The binder covers a mostly helical face of a corrinoid adenosyltransferase from Candidatus Shapirobacteria, together with an adjoining loop that carries a tryptophan and a lysine. It is a 75-residue minibinder. All structures and effects described here are predictions from a structural model and have not been verified by measurement.

Target sequence: MSIVTKTGDKGETGVMGKRLSKDDVLLETIGELDELMAVMGIVKLKIKINELIIKNINNDLYKISGLLAGWKVEIDLVSKIKKMEDEIYKKEKKMKLVNRFLKPGDDLDVWLNWARTVCRRAERRMVSLNKVEKIDKNILIFINRLSDYLFILSRRQK

Starting binder sequence: DSEERRERLLQRFLERLKSAGVSDDVADRLIDGLKSRDFSRLMAIVEENSSSSSSSSDDLMYKILPFIKKEFRPR

The predicted pose of the binder on its target:
């Protein structure tokens, strides 16, 4: 059960109030994506392996933010999701082969965990937005999969 | 009025482009992308012109494109 719908009931009825509430949720979602892109930029600076993948994901987030803001944007989200899933699968397979499950955190794990928390918060905002204005569900799948990707990256071998 | 604000914003944008040394051709293409709301075109123009290490290339990527995304947002 989502607590988000309760705040939407209180003063956002009526034509002007309703539109301001939708715009507020939209702007909050875009703001969360801006923060996520910033944290992903830090991850990119810290991580040598997968740097190009992180850069490409950040470019995709930029495009998703544009789509939500009403820009005309060309992006194949199904293909982008598939690429992330392939990377997750590769990493999980390597982890199983090495049979190491837990490692103490270090500086990169801290940034990856922060990026994951920001990503999950952005997902919650997108879910809230989707309740008042339907969005492409592949955007929701993308952000959910990114959280999985950041999680698997944080489970470094050492 | 919102049309007047957009015109003032466009003039400020043009000034920033000229002070950054952006060519008239690149500026015209960016303006066309703004008017058509075509973010993919805007990103492509920036990418084509960001492969050099000139100061205009850095300004396009790190200052001008983010300014466009934020200030010219259709919604």
């Amino acid at each position: 059960m989502s607590i988000v719908t309760k705040t939407g009931d209180k003063g956002e009825t009526g034509v002007m109030g309703k539109r301001l509430s939708k715009d507020d949720v939209l702007l909050e979602t875009i703001g969360e994506l801006d923060e996520l892109m910033a944290v992903m930029g830090i991850v990119k600076l810290k991580i040598k392996i997968n740097e190009l993948i992180i850069k490409n994901i950040n470019n995709d987030l930029y495009k998703i933010s544009g789509l939500l803001a009403g820009w005309k944007v060309e992006i194949d989200l199904v293909s982008k999701i598939k690429k992330m899933e392939d990377e997750i699968y590769k990493k999980e397979k390597k982890m199983k082969l090495v049979n190491r499950f837990l490692k103490p955190g270090d500086d990169l794990d801290v940034w990856l965990n922060w990026a994951r928390t920001v990503c999950r918060r952005a997902e919650r905002r997108m879910v809230s937005l989707n309740k008042v204005e339907k969005i492409d569900k592949n955007i929701l799948i993308f952000i959910n999969r990114l959280s999985d990707y950041l999680f698997i990256l944080s489970r470094r071998q050492k | 009025d919102s049309e007047e604000r957009r015109e003032r914003l466009l003039q400020r944008f043009l000034e920033r482009l000229k002070s950054a040394g952006v060519s008239d051709d690149v500026a015209d293409r960016l303006i066309d992308g703004l008017k058509s709301r075509d973010f993919s075109r805007l990103m492509a123009i920036v990418e084509e012109n960001s492969s050099s290490s000139s100061s205009s290339s850095d300004d396009l990527m790190y200052k001008i494109l983010p300014f466009i995304k934020k200030e010219f947002r259709p919604r």

In the starting complex, binder residues Leu34, Arg37, Phe39, Leu42, Ile68, Phe72 and Pro74 pack against target Trp71. Binder Arg37 and Phe39 form backbone hydrogen bonds with target Lys72, and binder Lys69 makes a salt bridge with target Asp34. Substitutions always refer to the binder. Each variant is built on and compared with the current lead, initially the starting design.

The variant F39M/S40N/L65M is expected to be a stronger binder. In helix 3 of the binder, Met39 keeps the packing on target Trp71 and Val73 and the backbone bond to Lys72, while trading target Tyr62 for Gly66. Asn40 retains the serine's hydrogen bond to the backbone of target Glu74 and now also packs against that residue. Binder position 65 only grazes target Tyr62 with either side chain, and binder Met43 gains a contact with target Asn59. A closer fit of helix 3 may explain the gain, although no substitution is isolated. All three are carried forward.

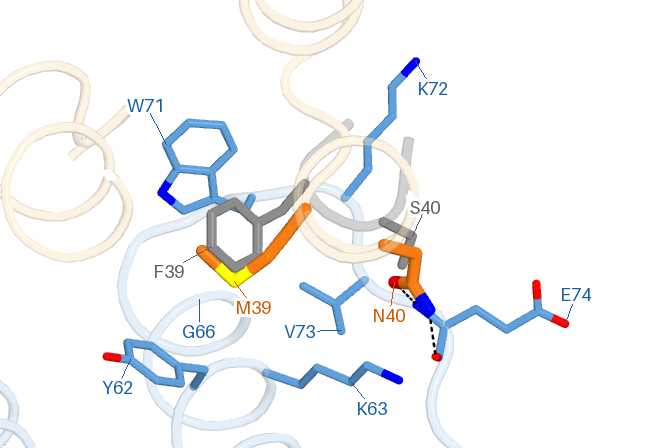
F39M and S40N near target Tyr62, Gly66 and Trp71 to Glu74, with old side chains in gray, new ones in orange and target residues in blue. Dashes in these pictures mark polar contacts in a single prediction; the text follows the consensus of the predictions, so the two can differ.

With D38G/F72W/R73Y, the modelled interface deteriorates sharply, and the binder can no longer be placed with confidence. In the current lead, binder Asp38 lies against target Lys72, Phe72 against target Trp71, and Arg73 against target Ala69. Glycine removes a side chain and loosens a loop, while the two new aromatic groups may be hard to accommodate. Any of these could contribute.

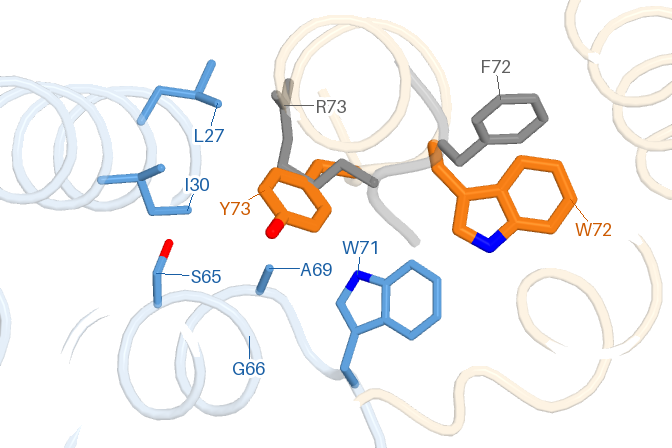
R73Y and F72W with target Leu27, Ile30, Ala69 and Trp71.

L34E is expected to give a weaker binder, and its position on the target is uncertain. Leu34, in helix 2 of the binder, packs on target Trp71. Glutamate would bring a carboxylate that favors water against a largely nonpolar ring, which probably accounts for the loss.

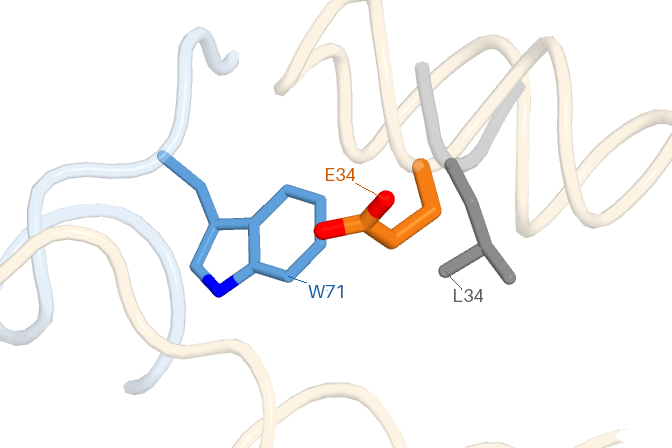
L34E beside target Trp71.

The substitution M43K makes the modelled interface much worse and leaves no reliable binding mode. Binder Met43 packs from helix 3 against target Asn59, Tyr62 and Lys63. Lysine is similarly long and flexible but ends in a positive charge, which would probably be partly buried and close to that of target Lys63.

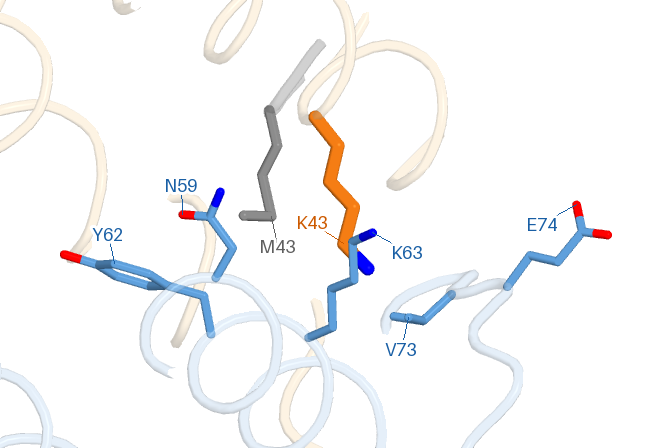
M43K, laid onto the earlier design's pose, with target Asn59, Tyr62 and Lys63.

E47R is also expected to weaken binding. Binder Glu47, farther along helix 3, sits at the edge of the site and only brushes target Lys55 and Asn59. Arginine keeps just the marginal contact with Asn59. Charges act over a distance, so reversing the charge near target Lys55 may be costly even where little packing is at stake.

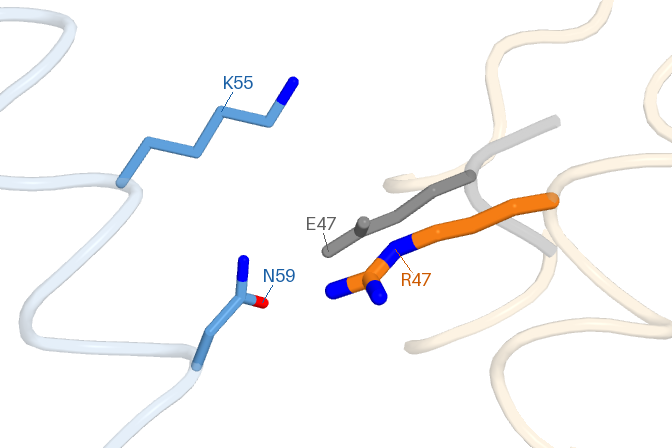
E47R near target Lys55 and Asn59.

For R5Q/F72I, predicted binding is essentially unchanged, although the binder shifts on the target. Binder position 5, in helix 1, has no persistent contact before or after. At the end of helix 4, Phe72 packed on target Trp71, whereas Ile72 meets target Leu26, Leu27 and Ala69. Binder Met39 gains target Tyr62 and Lys63, and binder Met61 gains Tyr62. In exchange, binder Lys69 loses target Tyr62 and its hydrogen bond to Ser65, and binder Arg73 leaves target Ala69. Gains and losses appear to cancel, and the current lead is retained.

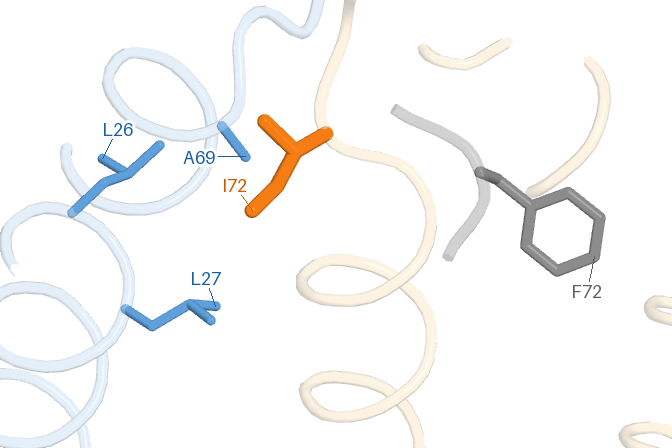
F72I with target Leu26, Leu27 and Ala69, the old binder laid onto the new pose.

M39G is expected to be a far weaker binder, with no well-defined placement. Binder Met39 packs against target Gly66, Trp71 and Val73 and bonds through its backbone to Lys72. Glycine could in principle keep that bond, but it removes the packing and tends to destabilize a helix. Since phenylalanine and methionine both support an interface, this position seems to need a substantial hydrophobic side chain.

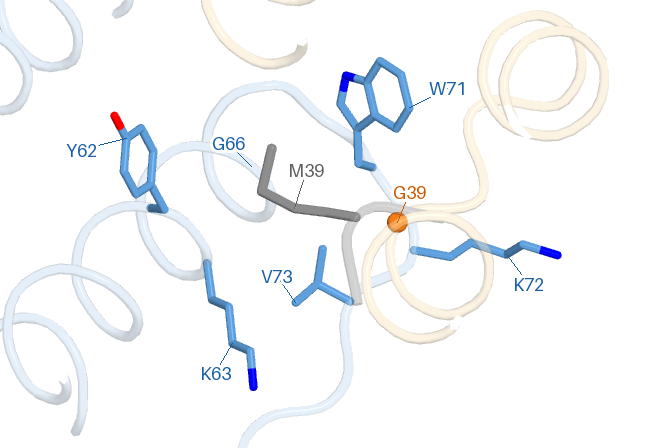
M39G with target Gly66, Trp71, Lys72 and Val73.

The modelled interface deteriorates with R37E/D58L, and the arrangement of the complex becomes doubtful. Binder Arg37, in the loop between helices 2 and 3, packs on target Trp71 and makes a backbone bond with Lys72. Arginine can lay its long, positively charged side chain across an aromatic ring, a role that suits glutamate poorly. Binder Asp58 has no steady contact in the current lead, which makes R37E the likelier cause without establishing it.

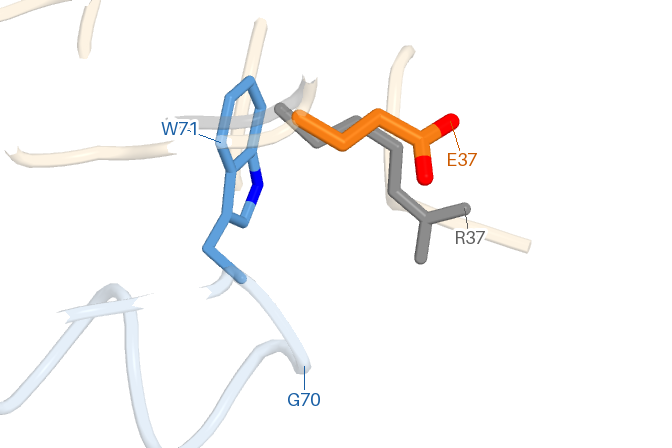
R37E beside target Gly70 and Trp71.

D38V causes a large drop in predicted binding, and the model finds no convincing position for the binder. In the same binder loop, Asp38 rests against target Lys72. Valine removes a complementary negative charge, and its branching near the backbone may distort a loop whose neighboring residues both hydrogen-bond to that lysine. The single side-chain contact thus seems to understate this position's importance.

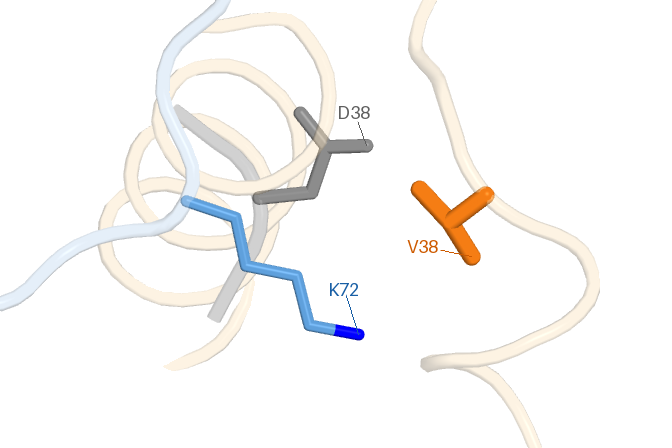
D38V, laid onto the earlier design's pose, with target Lys72.

The variant L34I/N40Y/I68L is expected to bind much more weakly, and its contacts cannot be assigned reliably. Binder Leu34 and Ile68 both pack on target Trp71, and exchanging leucine and isoleucine preserves hydrophobicity while altering shape. Tyrosine at binder position 40 is much larger than the serine or asparagine that bonds to the backbone of target Glu74. Poor fit at either site is plausible, but the effects cannot be separated.

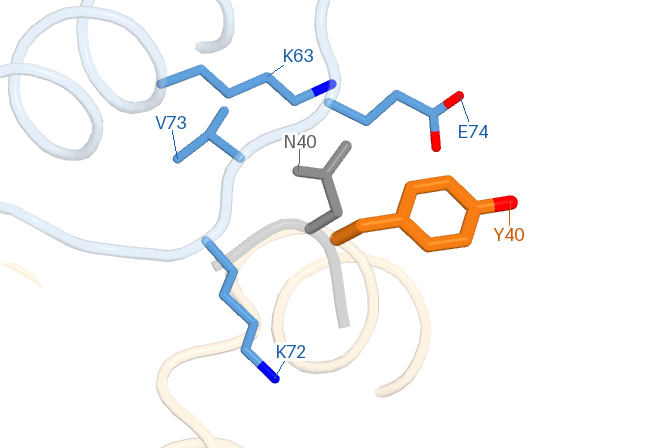
N40Y, laid onto the earlier design's pose, with target Lys63, Lys72, Val73 and Glu74.

R37W/E47N/R75H severely degrades the modelled interface, leaving the binding mode unresolved. Tryptophan replaces the binder arginine that lies on target Trp71, and asparagine removes the negative charge near target Lys55. The binder's terminal Arg75 packs on target Leu26, Ala69 and Gly70, bonds to the backbones of Leu68 and Ala69, and forms a salt bridge with Glu133. Histidine, shorter and mostly neutral, is unlikely to reproduce that bridge, although its share of the loss is unknown.

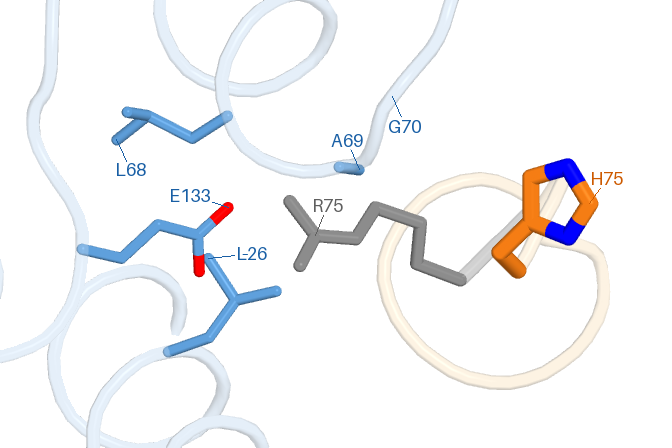
R75H with target Leu26, Leu68, Ala69, Gly70 and Glu133.

A much weaker binder is predicted for R37F/D38Q, which also lacks a dependable placement. These substitutions remove both charges from the pair of binder loop residues facing target Trp71 and Lys72. Phenylalanine could in principle stack on tryptophan and glutamine remains polar, yet the combination does not stand in for arginine and aspartate. The loop may depend on their particular charges and shapes.

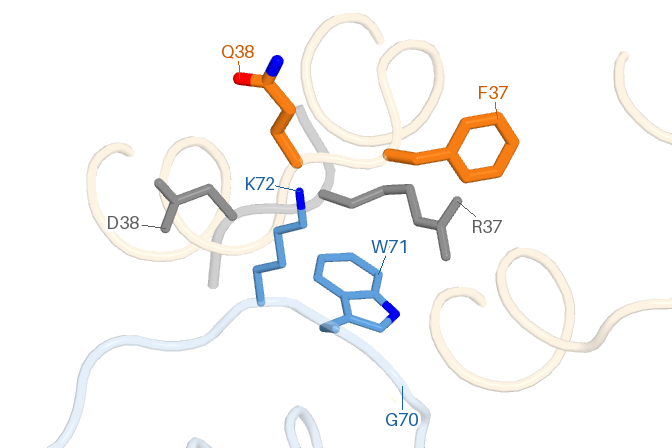
R37F and D38Q with target Gly70, Trp71 and Lys72.

With L34M/P66D, the modelled interface improves greatly and the binder shifts position. Binder Met34 packs on target Trp71 as leucine did. Pro66, in helix 4 of the binder, scarcely touched target Tyr62, and aspartate has no steady contact. Elsewhere, binder Phe67 gains target Trp71, Met61 gains target Tyr62, and Met39 gains target Lys63. Binder Lys69 loses target Tyr62 and Ser65, and binder Phe72 leaves Trp71 to lie on target Leu26, Leu27 and Ala69.

Proline cannot donate a backbone hydrogen bond, so replacing it may let helix 4 settle more favorably, while flexible methionine may adapt better to the tryptophan ring. Neither explanation is tested separately. This variant becomes the current lead.

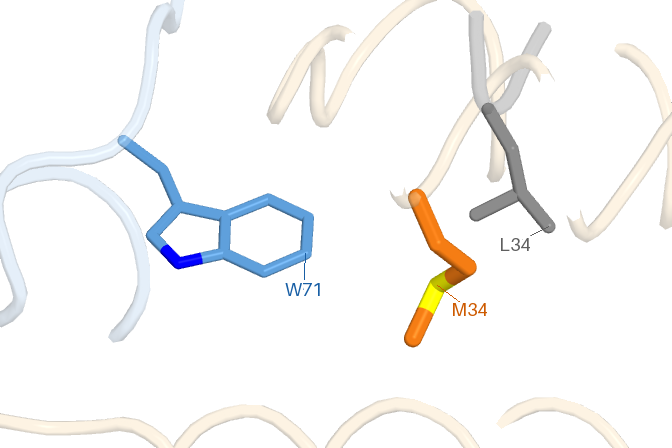
L34M beside target Trp71.

M61A/I68K/E71K is expected to be a far weaker binder and cannot be positioned with any certainty. All three sites are in helix 4 of the binder. Met61 packs on target Tyr62, Ile68 packs on target Trp71, and Glu71 hydrogen-bonds to that same tryptophan. Alanine shortens the first side chain, one lysine brings charge into a hydrophobic contact, and the other removes a hydrogen-bond acceptor. The loss may reflect any or all of these changes.

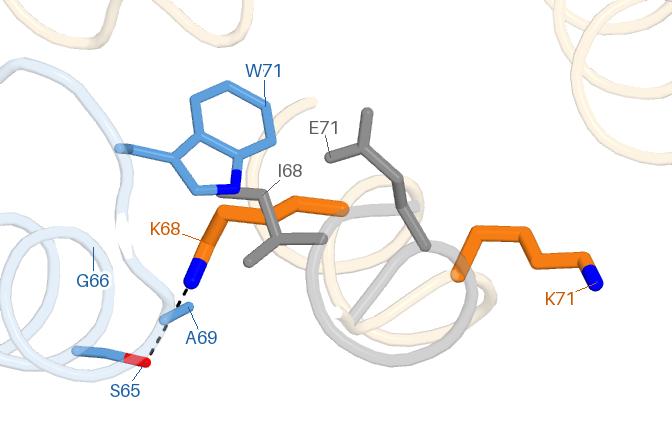
I68K and E71K with target Ser65, Gly66, Ala69 and Trp71.

The modelled interface deteriorates on introducing E71W. Binder Glu71 hydrogen-bonds to target Trp71, presumably through the ring NH, whereas the new tryptophan makes no lasting contact with the target. Binder Met65 gains packing on target Ser65, but binder Lys69 loses packing on target Asp34. A hydrogen-bond acceptor appears more useful here than added aromatic surface.

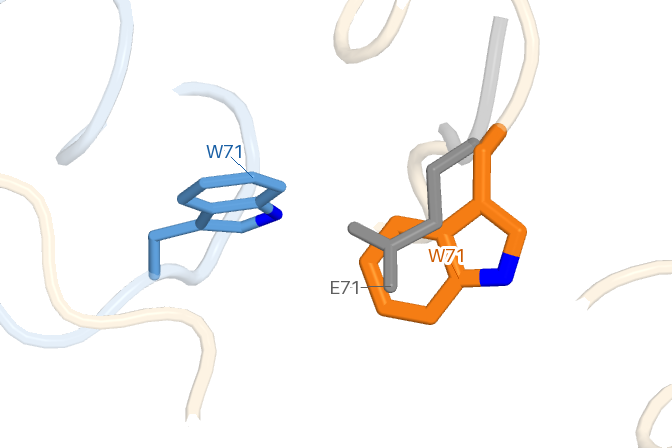
Binder substitution E71W beside target Trp71.

On its own, F72I is expected to give a stronger binder. Binder Phe72 packs on target Leu26, Leu27 and Ala69, and the smaller isoleucine keeps the two leucines. Binder Met65 gains target Ser65, Lys69 gains target Leu27, and Arg73 forms a salt bridge with target Asp24. The salt bridge from binder Asp58 to target Lys44 is lost, as is the packing of binder Lys69 on target Asp34.

A compact aliphatic side chain may let this end of helix 4 sit better against the leucines. The same substitution brought no gain alongside R5Q in an earlier lead, so its value may depend on the surrounding sequence and pose. It is carried forward.

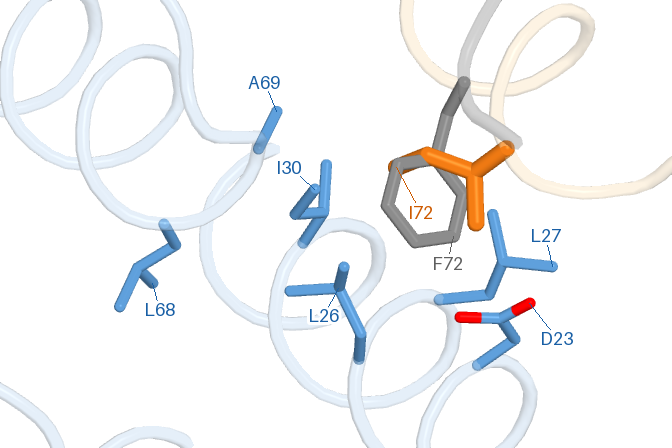
F72I with target Asp23, Leu26, Leu27, Ile30 and Ala69.

S36E/L42T/I64V leaves the modelled interface about as good as before. Binder Glu36 comes just within reach of target Lys72, where serine had no steady contact, and binder position 64 stays out of contact. Threonine at binder position 42 only skims target Trp71, on which leucine packed. Binder Met39 gains target Tyr62 and Trp71 while losing Lys63, and binder Ile72 gains target Ala69. These adjustments may offset the smaller side chain, and the variant is not adopted.

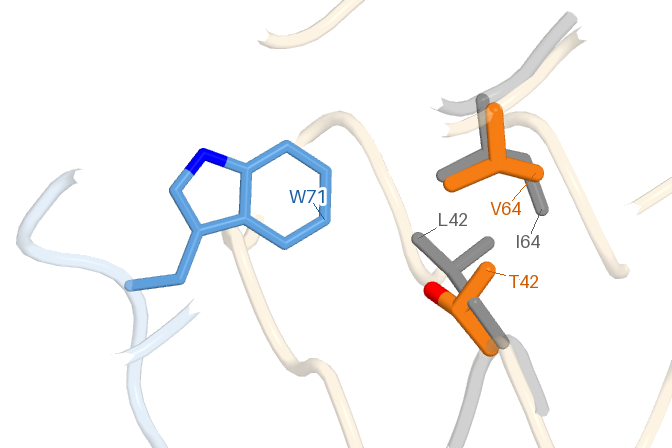
L42T and I64V with target Trp71.

R8A has no appreciable effect on predicted binding. Position 8 lies in helix 1 of the binder and makes no sustained target contact as either arginine or alanine. Binder Asp38 loses its packing on target Lys72, a change that this distant substitution does not readily explain. The current lead stays in place.

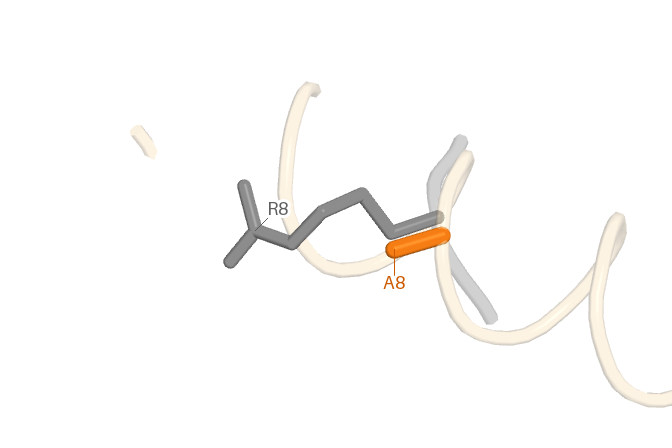
R8A, with no target residue close enough to be drawn.

The variant D58E/R73V is expected to bind about as well as the current lead. The longer glutamate at binder position 58 forms a salt bridge with target Lys44, where aspartate had no steady contact. Binder Val73 gives up the arginine's salt bridge with target Asp24 and its packing on Leu27, and only grazes Asp23. One peripheral ion pair appears to compensate for another, and neither substitution is kept.

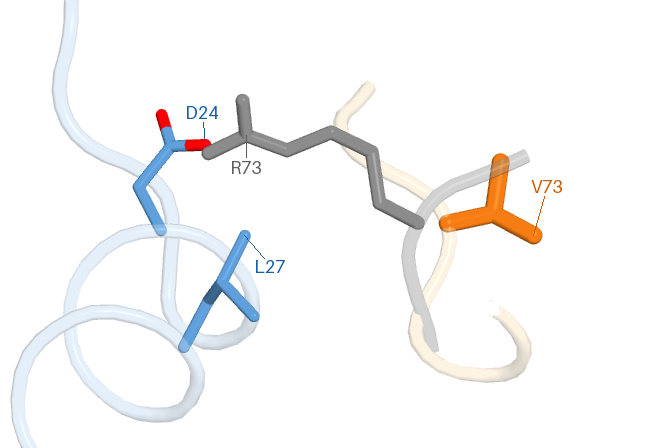
R73V with target Asp24 and Leu27.

The best design overall carries L34M/F39M/S40N/L65M/P66D/F72I. It is expected to be a much stronger binder than the starting design, and its interface is modelled with confidence.

Final binder sequence: DSEERRERLLQRFLERLKSAGVSDDVADRLIDGMKSRDMNRLMAIVEENSSSSSSSSDDLMYKIMDFIKKEIRPR

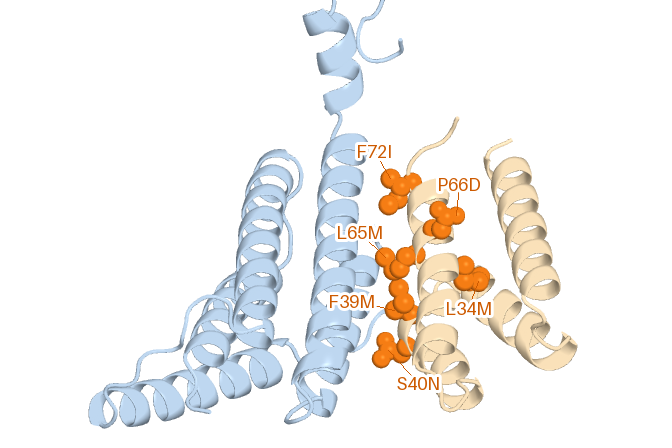
The whole final complex, with the target in pale blue, the binder in pale orange and side chains that differ from the start as orange spheres.

The predictions favor a binder that surrounds target Trp71. Hydrophobic side chains at binder positions 34, 67 and 68 pack on it, along with Arg37 and a more tolerant position 42, while Glu71 supplies a hydrogen bond. Along the adjacent target loop, they favor binder Asp38 opposite Lys72, backbone bonds to Lys72 from binder positions 37 and 39, and a small polar residue at position 40 to bond with the Glu74 backbone.

On the helical face, methionines at binder positions 39, 43, 61 and 65 suit the stretch around target Tyr62 and Lys63, and isoleucine at position 72 suits target Leu26 and Leu27. Complementary charges line the edge, with binder Glu47 facing target Lys55, Lys69 facing target Asp34, and a more replaceable Arg73 facing target Asp24. Helix 4 may also be better without proline at position 66. The predictions disfavor charge at the hydrophobic binder positions 34 and 43, removal of the side chain at 39, a positive charge at 47, tryptophan in place of the acceptor at 71, and changes to the Arg37–Asp38 pair.